User: The target is a GreA/GreB family elongation factor from Pseudomonadota.

Target sequence: METVAHEIYVSGLDLARLQQLIVNARRDSDMDADYLDRLEAKLERAERVETRAVPPDIVTMNSKVELRDEEVGSVHAYTLVFPENADPANDRISVLAPLGAALLGARVHERIVWRVPTGEKQMRVEKILYQPEAAGDYHL

Starting binder: SKIDVKGKTVEEAAEEAIERWIKYGLEFRGLRDIKEFLRENFEVSDDEEEIEEIAREMLRIYREFER

Folding the sequences together gives this model.
Amino acid sequence: METVAHEIYVSGLDLARLQQLIVNARRDSDMDADYLDRLEAKLERAERVETRAVPPDIVTMNSKVELRDEEVGSVHAYTLVFPENADPANDRISVLAPLGAALLGARVHERIVWRVPTGEKQMRVEKILYQPEAAGDYHL
Amino acid sequence: SKIDVKGKTVEEAAEEAIERWIKYGLEFRGLRDIKEFLRENFEVSDDEEEIEEIAREMLRIYREFER
Repeated sequence: METVAHEIYVSGLDLARLQQLIVNARRDSDMDADYLDRLEAKLERAERVETRAVPPDIVTMNSKVELRDEEVGSVHAYTLVFPENADPANDRISVLAPLGAALLGARVHERIVWRVPTGEKQMRVEKILYQPEAAGDYHL
Repeated sequence: SKIDVKGKTVEEAAEEAIERWIKYGLEFRGLRDIKEFLRENFEVSDDEEEIEEIAREMLRIYREFER
């Protein structure tokens, strides 16, 4: 069995913005930076593509996704957002949060993992309900 | 939706609350902000001492996790 490292796809503007956000977060972080290391590595491997070339099964910024909690089997929807738009009450998760960092670039059916004090949490991307790129909602 | 912490130990409630805090990447600024988070996101008792105990345990867990 082979675990395949997946390329993620990102616009150049989003890439630059995300890289700057990680730099700022490392200066201000009171938390373990391991998930930021993984996010940064994903971005360094990213294929920079035109927005319309982004595959529809990849979680991108502003995507709405259904995640399955692997431990209990429940499914919930979340929207991956930039930090200024984070809103836990409405399940809008910052890309700089551990769940958000793991979610960016994930493919449908991929398992995502993050650390908490009680251990590791695991979720699986069930499906993408809305991807701006697939919906034609581009930055003009 | 809110998480119900009635009937749980302080440690159990704090662990659930800190997990949600970490999931959403919220910043700790002090006990007041932690207490406000508990009231807004959890079904907690009206017992201010219990809320304070949970908040202090959350802060302890966070600091150990950060290290």

Model: Every structure and binding outcome here is a prediction from modeled complexes, not a measurement.

User: The first candidate is Y24I, in the binder's first helix. What does Tyr24 touch, and is the swap a help, a hindrance, or neither?

Model: The starting binder has no reliable placement, so its contacts are unknown. The swap is a predicted hindrance. Ile24 leaves the placement just as uncertain, so contacts offer no explanation. The start remains the working design.

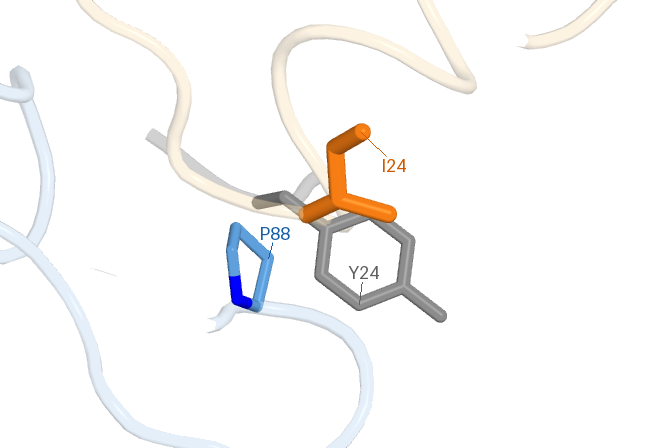
Y24I near target Pro88, with the old binder overlaid on the new pose; close-ups show old side chains gray, new ones orange and target residues blue. These views use one predicted model apiece and draw its polar contacts as dashes; only those that persist from model to model count as bonds in the text.

User: E66W replaces Glu66 in the third helix, whose contacts are also unknown. Does it weaken binding?

Model: No, predicted binding is stronger. The binder now has a defined position, with Trp66 against target Asp30, Met31, Asp32, Tyr35 and Pro98. A broad ring probably anchors it where glutamate could be repelled by the aspartates. This becomes the working design.

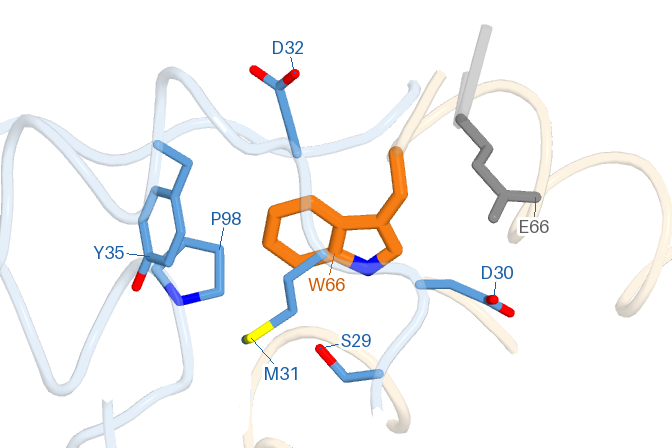
E66W with target Asp30, Met31, Asp32, Tyr35 and Pro98.

User: Next come A17F, K23M and Y24M. Ala17 has no steady contact. Lys23 hydrogen-bonds to target Tyr78 and lies against it, Leu99 and Trp114. Tyr24 touches target Tyr78, Pro88, Asp91, Arg92 and Ile93, with a hydrogen bond to Asp91 and a backbone-to-backbone one to Ser94. Does this bind better?

Model: No, worse in the prediction, and the placement becomes uncertain. Losing the well-connected Tyr24 ring is a plausible cause, but the three swaps cannot be separated. None is kept.

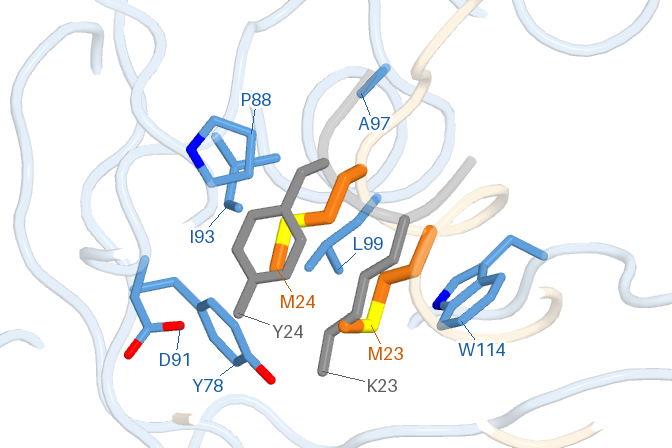
Y24M and K23M with target Tyr78, Pro88, Asp91, Ile93, Leu99 and Trp114.

User: Glu19, in the first helix, rests on target Val116 and forms a salt bridge with Lys121. What is your verdict on E19A?

Model: A large predicted hindrance, so it is dropped. The binder no longer settles reliably. Alanine is probably too short to reach either target residue.

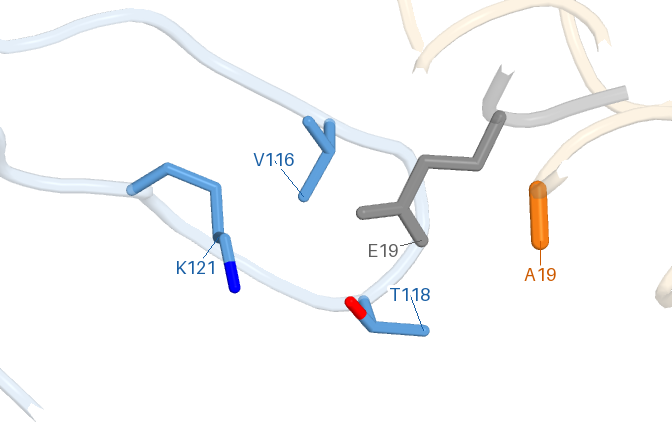
E19A with target Val116, Thr118 and Lys121.

User: Consider E15Y, F65N and R67H. Glu15 grazes target Thr118, and Arg67 has no steady partner. Phe65 covers target Pro98, Arg115, Val116 and Pro117, with a backbone hydrogen bond to Arg115. Is this a weaker binder?

Model: Yes, it is predicted to be weaker. Tyr15 meets target Pro117 and Thr118, His67 brushes Asp30, and Glu19 gains packing against Lys121, but Asn65 retains only Pro117. Tyr24 also loses target Arg92 and Ser94, and Trp66 loses Pro98. A small polar residue at 65 may loosen the interface, though that swap is not isolated. The working design stands.

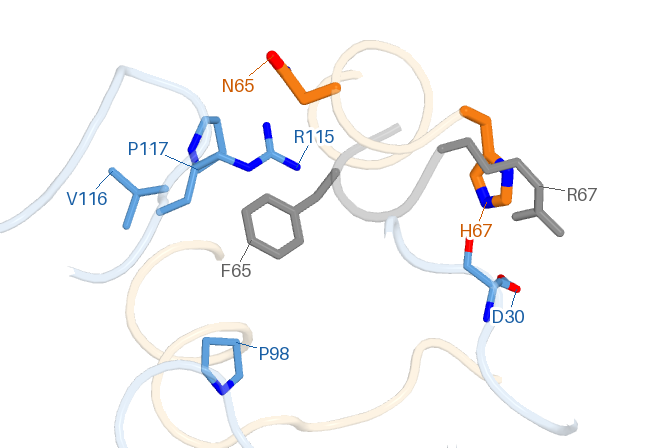
F65N and R67H with target Asp30, Pro98, Arg115, Val116 and Pro117.

User: Does Y24L alone improve binding? It replaces the ring beside target Tyr78, Pro88 and Asp91 through Ile93.

Model: No, predicted binding is far worse, with no dependable placement. Leucine is hydrophobic, but this site seems to need a flat ring, the hydroxyl, or both. Tyr24 stays.

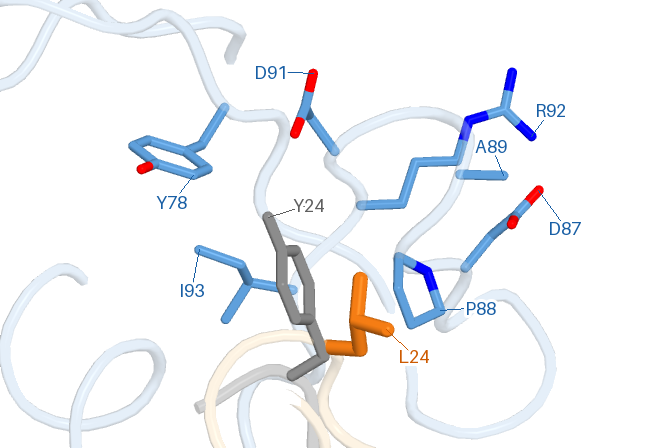
Y24L overlaid on the earlier pose, with target Tyr78, Pro88, Asp91, Arg92 and Ile93.

User: Leu26, in the loop after the first helix, touches target Ala86 and Pro88. Does L26A help, hinder, or neither?

Model: It hinders greatly in the prediction, leaving the binder without a clear position. Leucine's bulk probably covers that target loop in a way alanine cannot, so Leu26 stays.

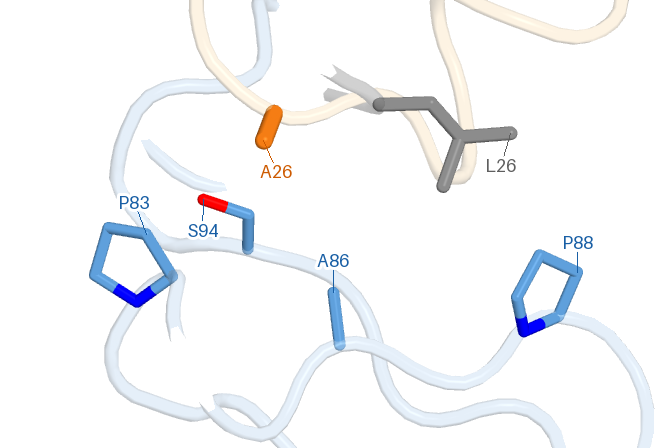
L26A with target Pro83, Ala86, Pro88 and Ser94.

User: Do R20Y and Y24M together weaken binding? Arg20 only skims target Pro88, while Tyr24 spans Tyr78, Pro88 and Asp91 through Ile93.

Model: Yes, predicted binding is far weaker, and the placement is unreliable. This fits a need for a ring at 24, although Tyr20 could contribute. Both are discarded.

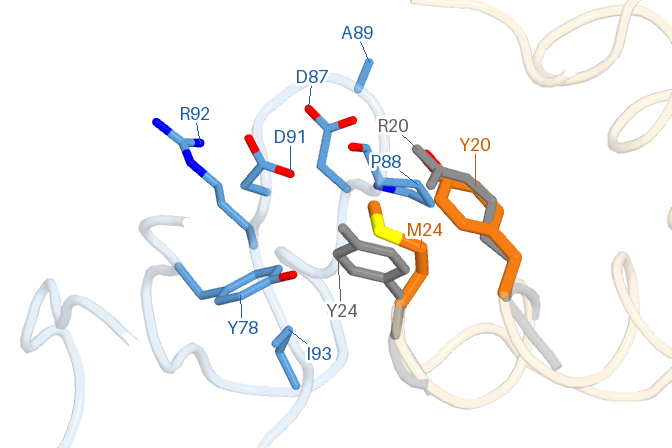
Y24M and R20Y overlaid on the earlier pose, with target Tyr78, Pro88, Asp91 and Ile93.

User: K23F removes the lysine lying against target Tyr78, Leu99 and Trp114, along with its hydrogen bond to Tyr78. E27R changes a loop residue with no steady contact. Does the pair bind better?

Model: Yes, better in the prediction. Phe23 nestles against target Tyr78, Ile93 and Leu99, and Arg27 grazes Pro83, while Glu19 slips off Val116. That hydrophobic patch plausibly prefers a ring to a charge, but the pair shares the credit. Both enter the working design.

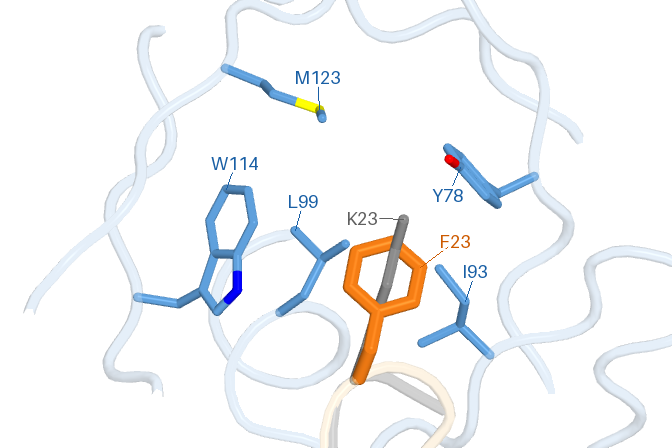
K23F with target Tyr78, Ile93, Leu99 and Trp114.

User: What is your verdict on I18V, Y24F and D33S? Ile18 and Asp33 have no steady contacts, while Tyr24 has its packing and hydrogen bonds to target Asp91 and Ser94.

Model: A predicted help, and all three are kept. Phe24 preserves the packing and the backbone bond to Ser94, giving up only the bond to Asp91. The ring thus appears to matter more than the hydroxyl. Val18 brushes target Pro117 and Ser33 has no partner, so the gain itself has no obvious source.

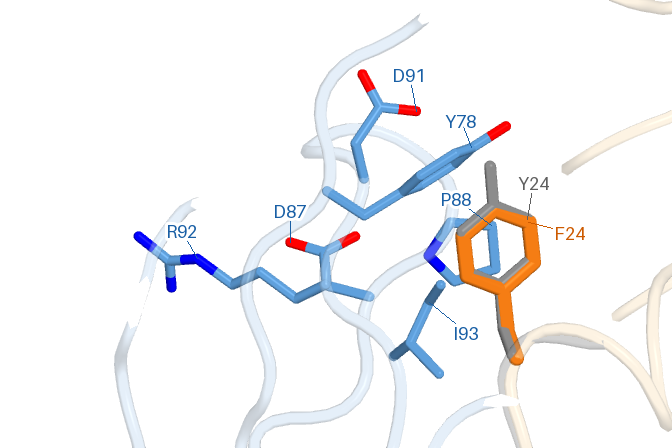
Y24F with target Tyr78, Pro88, Asp91, Arg92 and Ile93.

User: Do E19F, V44I and R67S make a weaker binder? Glu19 has its salt bridge with target Lys121, and loop residues Val44 and Arg67 have no steady contact.

Model: Yes, a weaker one in the prediction. Phe19 lies on target Trp114 and Val116, Arg20 gains a hydrogen bond to the target's Pro88 backbone, and Ile44 and Ser67 make no lasting contact. The lost salt bridge might matter, but so might the other swaps. The candidate is set aside.

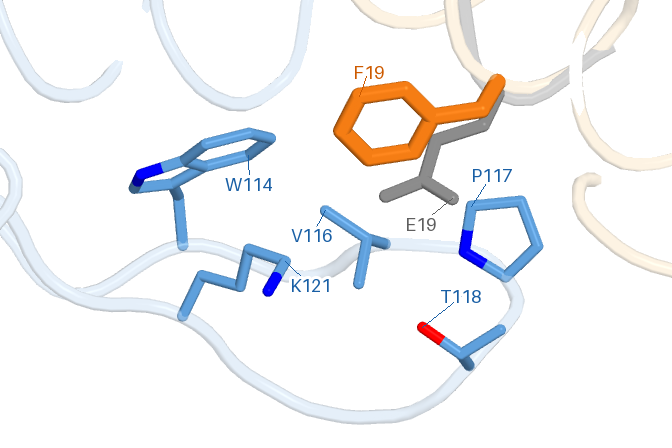
E19F with target Trp114, Val116 and Lys121.

User: Does E19F with E16I and R20W bind better? Glu19 pairs with target Lys121, Glu16 has no steady partner, and Arg20 grazes Pro88.

Model: Yes, predicted binding improves, making this the working design. Phe19 rests on target Val116 and Lys121, so packing can apparently replace the salt bridge. Ile16 and Trp20 have no steady contact, and Leu26 loses target Ala86. Since Phe19 also appears in the previous candidate, its companions seem to matter, though contacts do not show how.

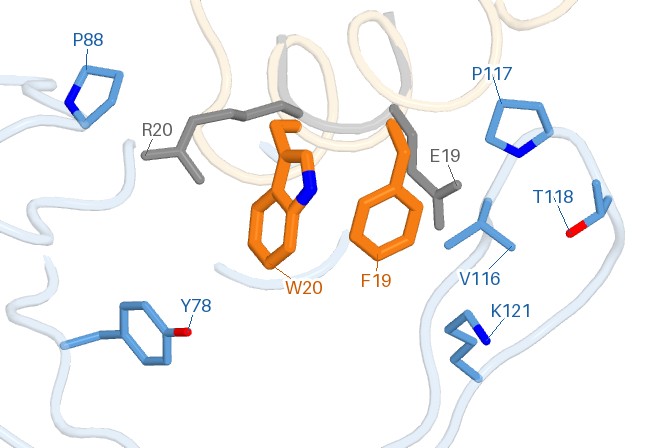
E19F and R20W with target Pro88, Val116 and Lys121.

User: Is V44I alone a help, a hindrance, or neither? Val44 has no steady target contact.

Model: Neither, really, according to the prediction. Ile44 also stays clear of the target, so the extra carbon probably matters little. The working design keeps Val44.

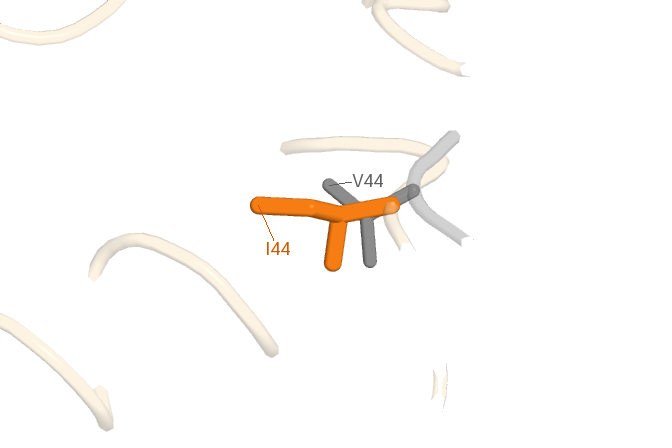
V44I, with no target residue close enough to draw.

User: Do F19D, F24M and F65Y weaken binding? Phe19 touches target Val116 and Lys121, Phe24 the patch around Tyr78 and Pro88, and Phe65 both Pro98 and Arg115 through Pro117.

Model: Yes, predicted binding is far weaker, with no trustworthy placement. Aspartate may be too short at 19, methionine lacks the ring at 24, and tyrosine adds a polar group at 65. Any could be responsible, and none is kept.

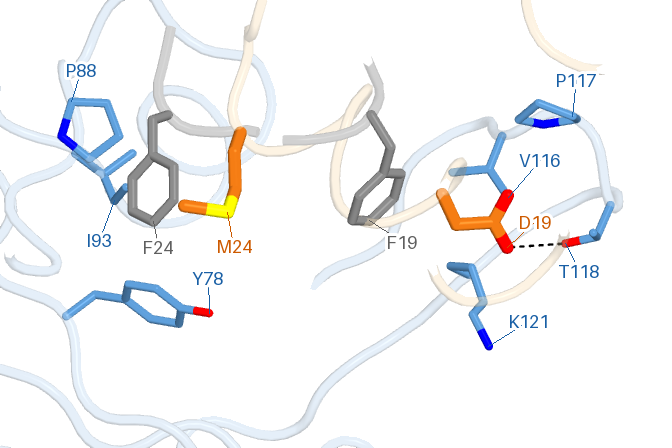
F24M and F19D with target Tyr78, Pro88, Ile93, Val116 and Lys121.

User: R32E and N41L sit in the second helix. Arg32 has no steady partner, and Asn41 skims target Pro88 and Ala89. Is binding better?

Model: No, about the same in the prediction. Leu41 rests against target Pro88, while Glu32 makes no lasting contact. Both positions seem peripheral, and the working design is unchanged.

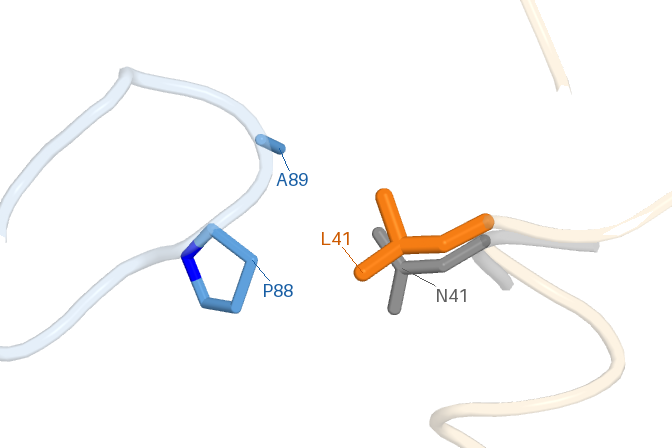
N41L with target Pro88 and Ala89.

User: What about I22G, Y62F and F65L: help, hindrance, or neither? Ile22 touches target Pro98 and Pro117, Tyr62 touches Asp30, and Phe65 covers both prolines, Arg115 and Val116.

Model: A large predicted hindrance, and the placement becomes uncertain. Gly22 and Leu65 probably leave the prolines less covered, and glycine can destabilize a helix. Losing the Tyr62 hydroxyl may contribute too. All three are dropped.

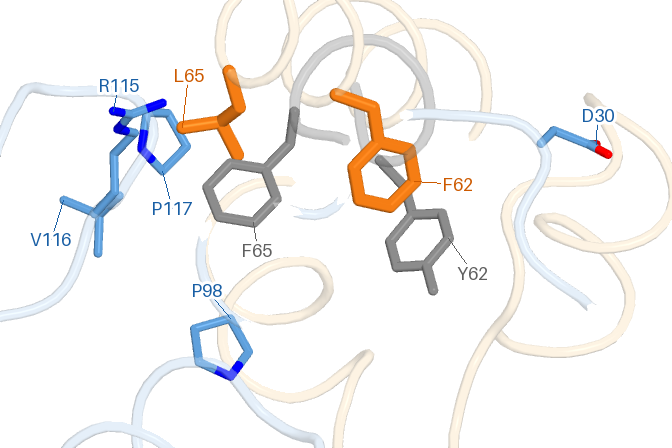
F65L and Y62F with target Asp30, Pro98, Arg115, Val116 and Pro117.

User: Which design is best overall, and what does this target want?

Model: The best carries E16I, I18V, E19F, R20W, K23F, Y24F, E27R, D33S and E66W. It is predicted to bind far better than the start, with a confidently modeled interface.

Final binder: SKIDVKGKTVEEAAEIAVFWWIFFGLRFRGLRSIKEFLRENFEVSDDEEEIEEIAREMLRIYREFWR

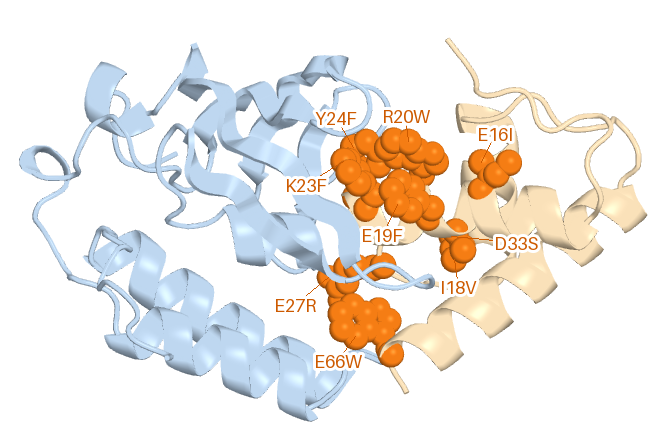
The whole final complex, with the target pale blue, the binder pale orange and side chains that differ from the start as orange spheres.

The predictions favor a largely aromatic binding face. Binder Trp66 supplies a broad ring against target Asp30 through Asp32, Tyr35 and Pro98. Position 24 wants phenylalanine or tyrosine beside target Tyr78, Pro88 and Ile93, with its backbone bonded to Ser94. Phe23 suits the neighboring patch of target Tyr78, Ile93, Leu99 and Trp114.

Binder Ile22 and Phe65 provide hydrophobic cover for target Pro98 and Pro117, with Ile61 also on Pro117. Leu26 and Phe37 cover target Pro88, and Tyr62 meets Asp30. Position 19 needs enough reach for target Val116 or Lys121, which glutamate and phenylalanine both offer.

The predictions argue against nonaromatic residues at 24 and alanine at 19 or 26. Replacing Ile22 or Phe65 also looks risky, though that evidence comes only from combined swaps.